# Mutating a minibinder against a ubiquinol-cytochrome C chaperone family protein

The starting design is a 70-residue minibinder that rests three helices against a ubiquinol-cytochrome C chaperone family protein from Ferrovibrio.

Target: MPDSLDGRFDMIVLHTFLVMRRLRNIVGQGGDQLSQDLFDLLFADMDNNLREIGVGDLGVGKRVKKMAQAFYGRVEAYEAGLLATDDAILTDALTRNLYGTTQPALPNQLAMAAYMRFAGTQLAGQTDTKILAGNVVFPAAPA

Starting design: PASFSEWDERRIERIERKLREARERLRSSGSPSTRRKPRTLIGLLGVLIQILRLLNDPDQRPVRDYFRPR

Co-folded model of the target and the binder:
Amino acid sequence: MPDSLDGRFDMIVLHTFLVMRRLRNIVGQGGDQLSQDLFDLLFADMDNNLREIGVGDLGVGKRVKKMAQAFYGRVEAYEAGLLATDDAILTDALTRNLYGTTQPALPNQLAMAAYMRFAGTQLAGQTDTKILAGNVVFPAAPA
Amino acid sequence: PASFSEWDERRIERIERKLREARERLRSSGSPSTRRKPRTLIGLLGVLIQILRLLNDPDQRPVRDYFRPR
């Protein structure tokens, strides 16, 4: 469970970042506040989950705070990677934040960068109404 | 693999319960100002559910495995 929990955290962070980024583009509806509200909701859910599975009762708050700090660092790295036209910055951010101490083969790094860019494009093509209703759609994994 | 899937299913069930409560508040709201917060919450909870279901979808397991080389 701990390795799976850490892996799910990494994947949850990546997809939440993409939706938060998409929400900021919704003009006239407080998109920055919606983005912050999604973050707050995610981390309230994480607090609840840690408490329900019996993770150290004295350490839940500190653990969630560390996870939030890690989240902000990843957001910064992913945004910088997405702004760049080549994939070097984005693959570096993905390697640091998803693979830990292992170095994946270059084709895997590039495939994840392509997934992240494609998912961002797919979210941009979905209507504001669909996104605000929670009916977000993510692409299938690359083959 | 089944045990962490069960943990995520319990997580999704909790969020779905919150969704039902928010929808009930929306139905009982009498004014636009009291409807905005339940509507926003419904949308954001829906986002979380879609992310969690993506990660638990058997057809999407390669996304997770792609991040964890063998």

Binder helix 2 lays V47, L48, I51, L54 and L55 along a largely nonpolar surface that includes target I12, H15, L38 and F138. Helix 1 forms salt bridges with target R8, D45 and E52, while helix 3 and the tail reach target M11. Below, residues belong to the binder unless marked as the target's.

Every structure and outcome here comes from computation, with nothing measured at the bench. Each variant is compared with the reference, the best design so far, and its mutations carry forward only if it comes out ahead.

## R11→E + K18→D

What happens when two basic residues on helix 1 turn acidic?

Result: Predicted binding is reduced. The salt bridge from R11 to target D45 disappears, and both new carboxylates sit near that aspartate, probably repelling it.

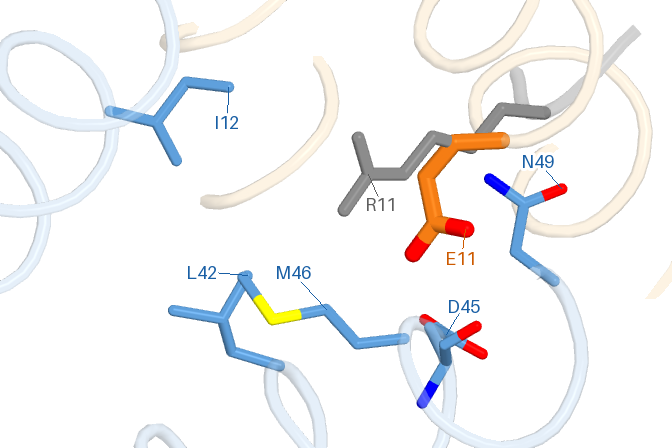
R11→E near target D45 and N49, with the old side chain gray, the new one orange and target residues blue. Here and below, any dashes link polar atoms that lie close in one sampled model; the text counts only contacts that most of the models share.

## L54→R

How does arginine fare in place of this helix 2 leucine?

Result: Predicted binding is essentially unchanged. Arginine still lies against target H15 and F138, adding hydrogen bonds to target Y115 and the P139 backbone. Lost packing on target L38 may offset these gains.

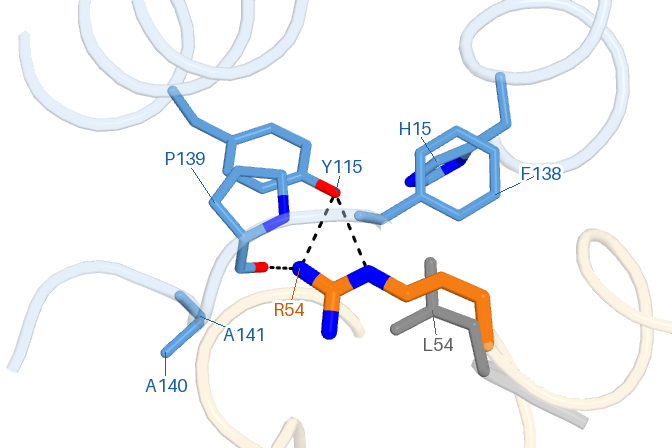
L54→R beside target H15, Y115, F138 and P139.

## R68→F

Does an aromatic ring at this tail position matter?

Result: The prediction stays about level. Arginine only grazes target Y99, whereas phenylalanine settles against target M11 and L98, so added contact alone guarantees nothing.

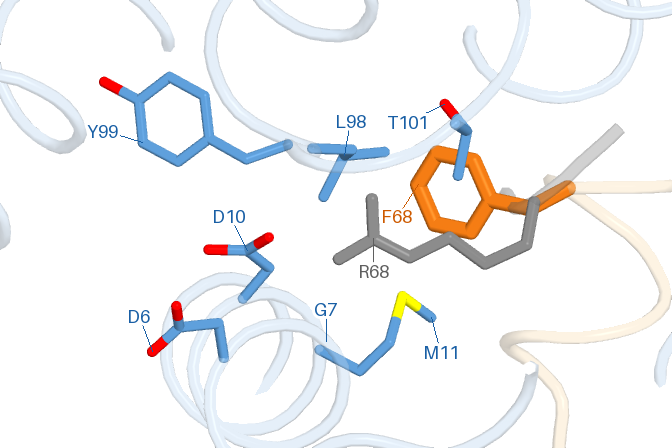
R68→F near target M11, L98 and Y99.

## W7→K + L55→F

What if helix 1 loses a ring and helix 2 gains one?

Result: The variant comes out behind in the prediction. Lysine gives up tryptophan's packing against target L5, N49 and I53, while position 55 keeps target M11 but loses target I12. Either loss could be responsible.

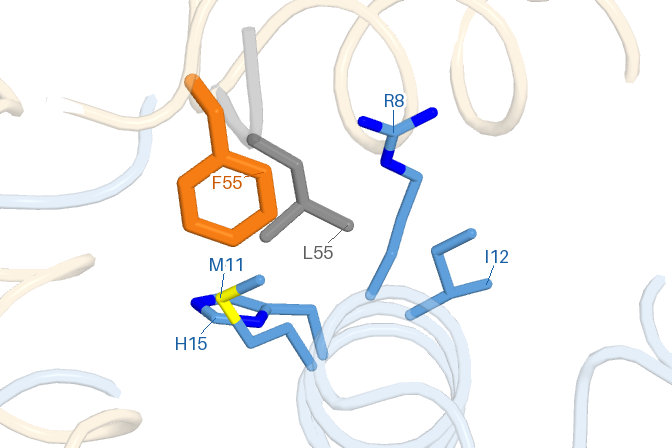
L55→F beside target M11 and I12.

## R14→N + L54→I

What follows from an amide on helix 1 and a differently branched side chain on helix 2?

Result: Predicted affinity holds roughly steady. A hydrogen bond to target E52 replaces R14's salt bridges with target D45 and E52. Isoleucine preserves the packing against target H15 and F138.

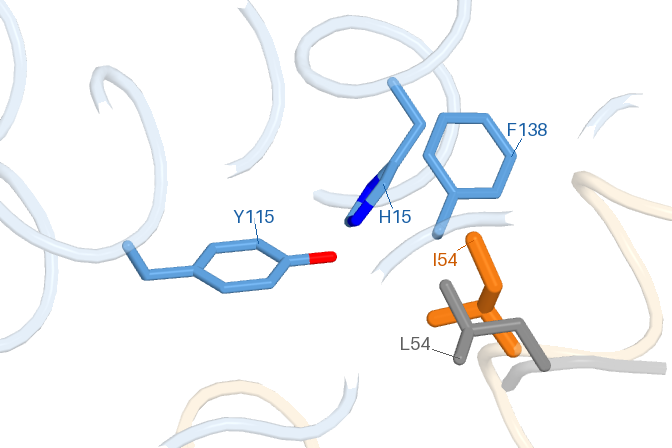
L54→I beside target H15, Y115 and F138.

## R11→M + I15→F

How does a more hydrophobic helix 1 perform?

Result: Predicted binding is improved, making this the reference. Methionine surrenders the salt bridge to target D45 and only brushes the surface, while F15 rests against that aspartate, which isoleucine hardly reached. Nonpolar coverage may suit this spot, though neither mutation can be credited alone.

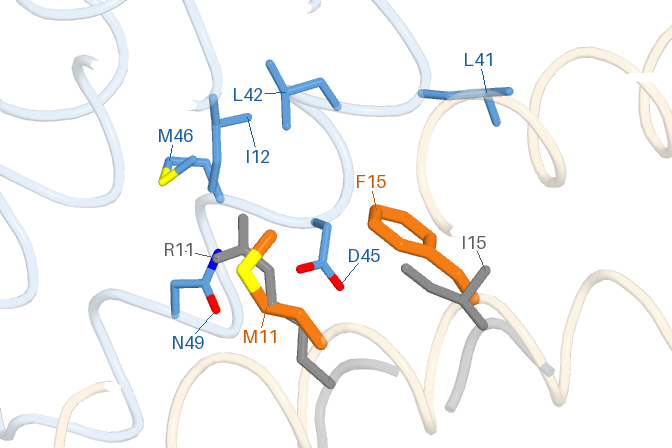
R11→M + I15→F near target L41, L42 and D45.

## M11→R + L48→Y

What if arginine returns, together with a tyrosine on helix 2?

Result: The pair comes out ahead in the prediction and carries forward. Y48 retains leucine's packing against target L41 and L42 and adds a hydrogen bond to target D45, whose salt bridge with R11 returns. A ring tipped with a hydroxyl plausibly suits this border between nonpolar and charged surface.

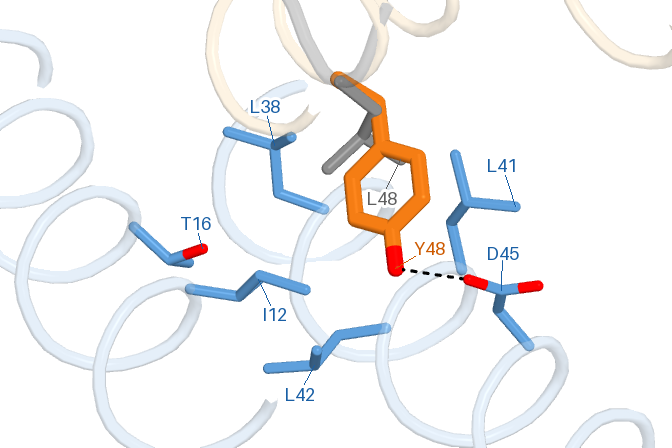
L48→Y beside target L41, L42 and D45.

## L44→V + F67→Y

What comes of trimming a helix 2 leucine and adding a hydroxyl to the tail?

Result: Predicted binding is about the same. Valine keeps leucine's partners, target L34, D37, L38 and L41. Position 67, which in the reference now lies against target D3, G7 and R8, shifts to target P2 and P104 and hydrogen-bonds to target D10.

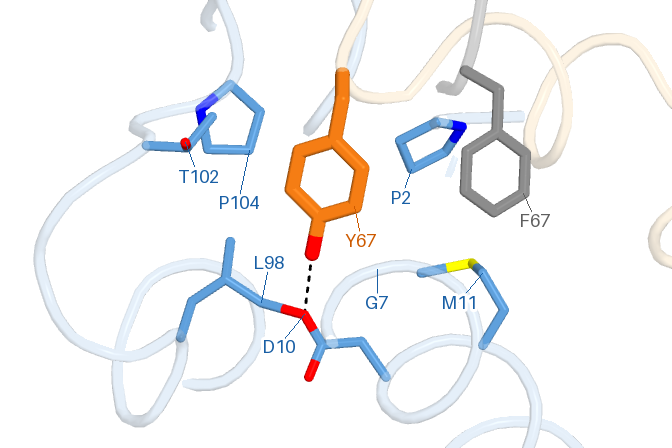
F67→Y near target P2, D10 and P104, with the old binder laid onto the new pose.

## G46→S + N56→D

How does helix 2 take an extra hydroxyl and a negative charge?

Result: Predicted affinity decreases. Serine meets target G134 more fully than glycine does, and position 56 exchanges a hydrogen bond with target R8 for a salt bridge. These apparent gains leave the decline unexplained.

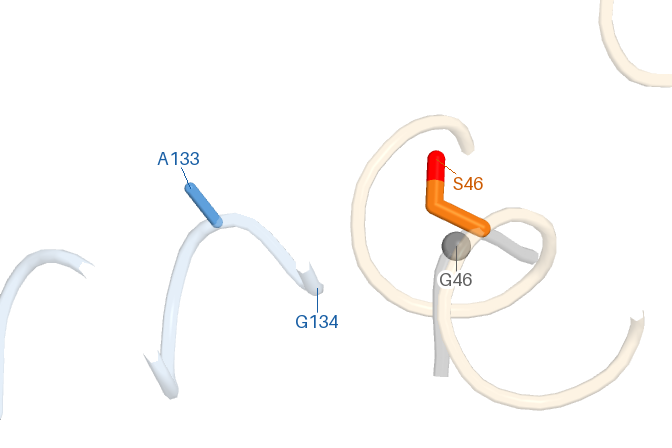
G46→S beside target A133 and G134.

## I42→T + L44→F

What do a small polar residue and a ring do early in helix 2?

Result: This variant falls behind in the prediction. Threonine loses isoleucine's faint contact with target A133 and G134, while phenylalanine keeps the same partners as leucine. The contacts offer no clear cause.

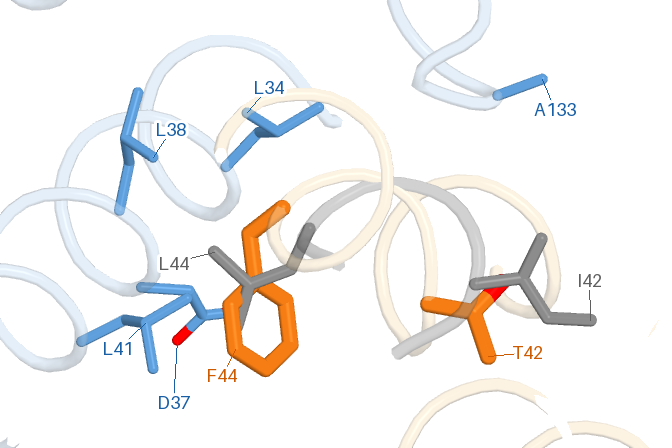
I42→T + L44→F near target L34, L38, L41 and A133.

## R11→A + L55→H

What about alanine on helix 1 with histidine on helix 2?

Result: Predicted binding is reduced. Alanine cannot form a salt bridge with target D45, although R14 steps in. Histidine keeps target M11 but loses leucine's contacts with target R8 and I12. As with phenylalanine earlier, a ring may fit position 55 poorly.

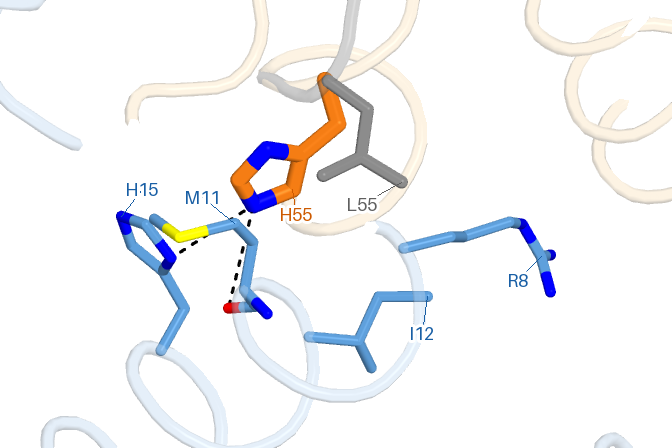
L55→H beside target R8, M11 and I12.

## Y66→P + F67→V

What happens when proline and valine replace the rings where helix 3 meets the tail?

Result: Predicted affinity decreases. Y66 hydrogen-bonds to the target backbone and nestles against residues including target M11 and L98; proline holds no lasting contact. Valine leaves F67's site and merely skims target A143. Lost packing is a likely cause, and proline may also disturb the helix.

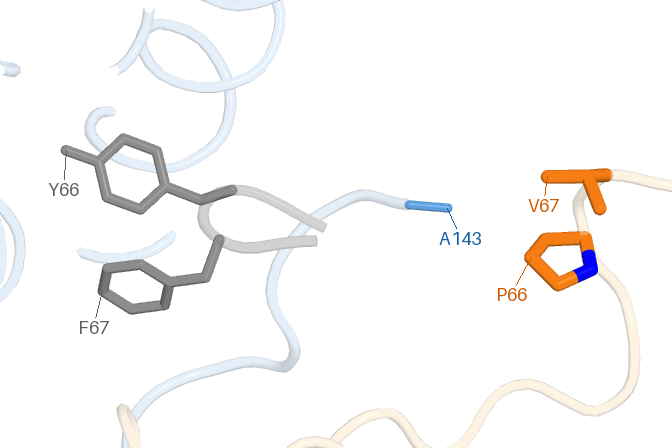
Y66→P + F67→V with target A143, the old binder superimposed on the new pose.

## I51→W

How does tryptophan fare in the middle of helix 2's contact face?

Result: It comes out far behind in the prediction. Isoleucine fits among target I12, H15, T16 and F138. Tryptophan adds target V19 and L38, but both it and L52 lose target I12. The bulky ring probably keeps the helix from seating closely.

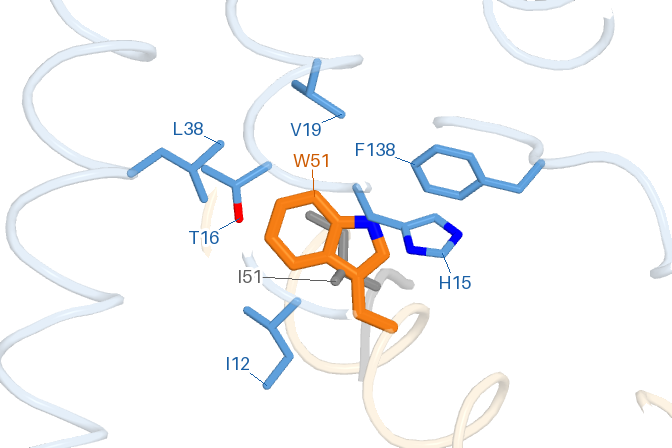
I51→W among target I12, H15, V19, L38 and F138.

## R14→V

Does exchanging this helix 1 arginine for valine make a difference?

Result: Predicted binding is practically unchanged. The salt bridge to target E52 goes and valine finds no stable partner, suggesting that the bridge contributes little.

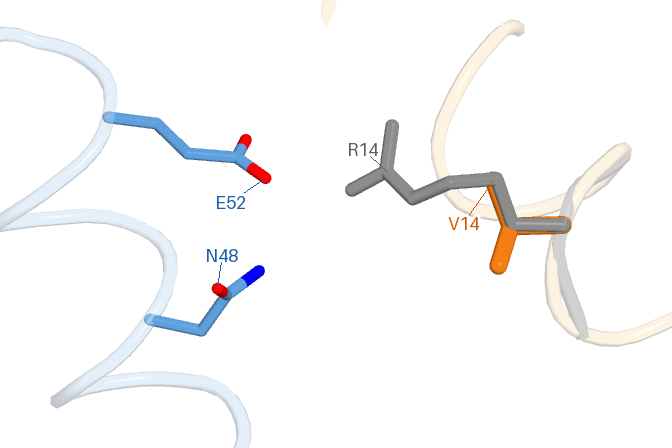
R14→V near target N48 and E52.

## Y48→H + I51→T

What do smaller, more polar residues do at the center of helix 2?

Result: The prediction puts this variant behind. Histidine keeps the hydrogen bond to target D45 but loses target L42, and threonine retains only target I12. The hydrogen bond apparently cannot make up for thinner packing.

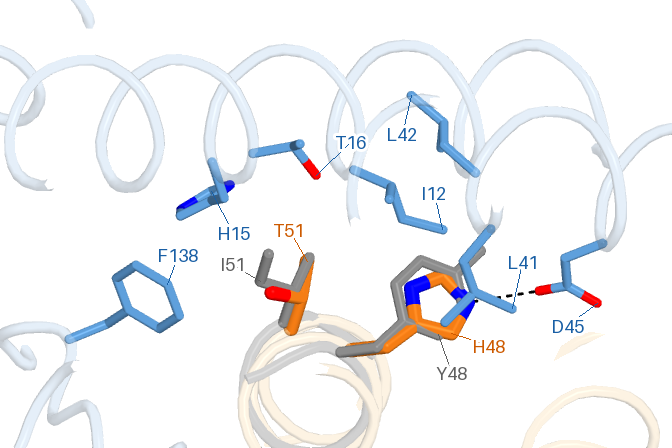
Y48→H + I51→T near target I12, L41, L42 and D45.

## R11→L

What if leucine alone replaces this helix 1 arginine?

Result: Predicted affinity increases, and the variant becomes the reference. Leucine drops the salt bridge and only grazes target R8 and D45. Elsewhere, P1 gains target E52 and F4 gains target D3 and N49, while W7 leaves target L5 and I53. The benefit may therefore come from helix 1 resettling.

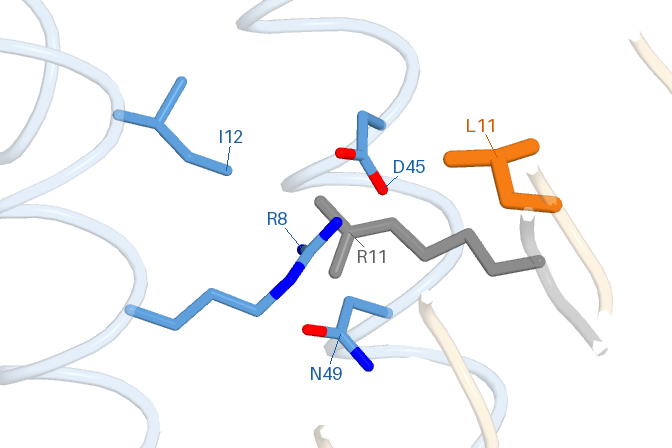
R11→L near target R8, I12, D45 and N49.

## F15→I + R68→A

What follows from restoring isoleucine on helix 1 and shortening a tail side chain?

Result: Predicted binding is reduced. F15 now leans on target L41, a contact isoleucine fails to keep. Position 68 has only glancing contact either way, so the missing ring is the likelier, though unproven, cause.

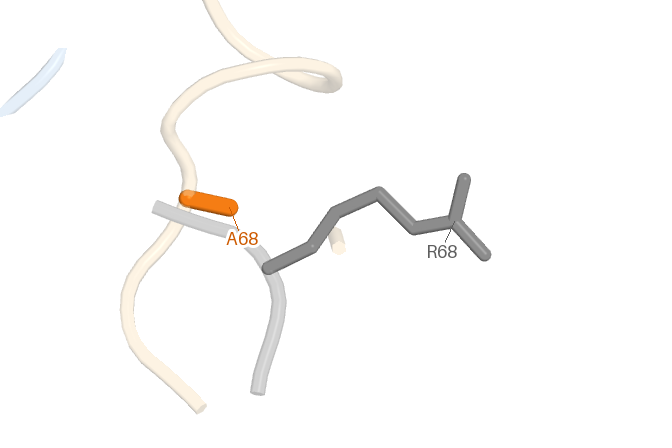
R68→A, with no target residue close enough to be drawn.

## L54→G + F67→H

How do glycine in helix 2 and histidine in the tail perform?

Result: Together they lower predicted affinity. Glycine has no side chain to cover target H15 and F138, and histidine loses F67's current hold on target P2, G7, M11 and T102. Both losses may contribute.

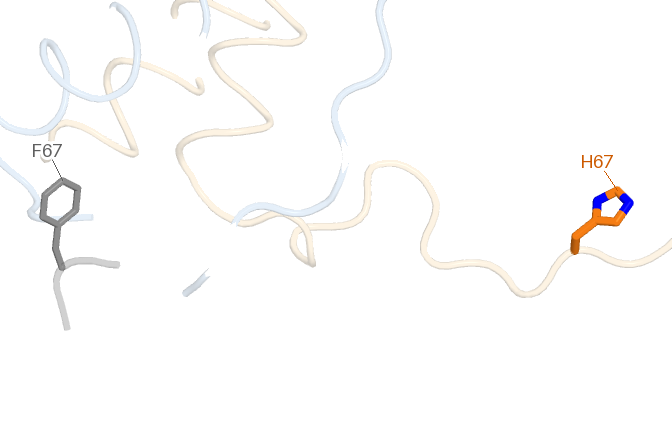
F67→H, with the old binder laid onto the new pose and no target residue near enough to draw.

## G43→A

What does one added methyl group on helix 2 do?

Result: The variant comes out behind in the prediction. Glycine sits lightly against target L34 and L132 through G134, whereas alanine makes fuller contact with target L34 and A133. The space may be too tight, though the contacts alone do not establish that.

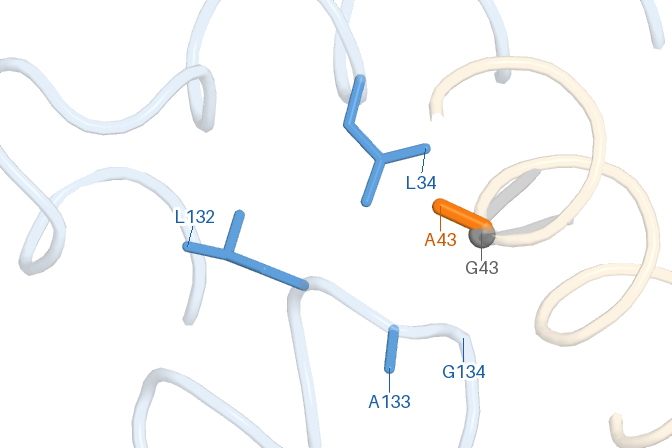
G43→A beside target L34, L132, A133 and G134.

## What this target wants from a binder

The best design carries R11→L + I15→F + L48→Y. It comes out far ahead of the start in the prediction, with a confidently modelled interface.

Final design: PASFSEWDERLIERFERKLREARERLRSSGSPSTRRKPRTLIGLLGVYIQILRLLNDPDQRPVRDYFRPR

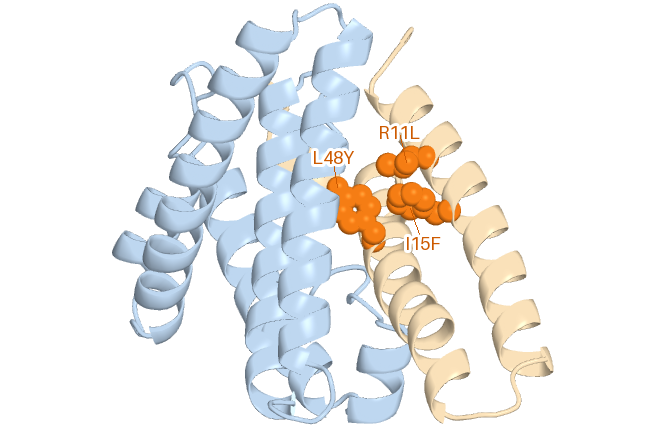
The final complex, with the target pale blue, the binder pale orange and side chains that differ from the start as orange spheres.

The predictions favor a closely fitting, mostly nonpolar helix 2, with isoleucine at 51, leucine at 55, glycine at 43 and a tyrosine at 48 spanning target L41, L42 and D45. Position 54 accepts leucine, isoleucine or arginine, all of which cover target H15 and F138.

On helix 1 they favor leucine over arginine at 11, alongside rings at 7 and 15. Aromatic residues at 66 and 67 appear to secure the other end, while 14 and 68 tolerate change. Many of these preferences rest on paired mutations and remain tentative.

The predictions disfavor acidic residues near target D45, the removal of well-packed rings, smaller polar residues at the center of helix 2 and, most strongly, the bulk of tryptophan at 51.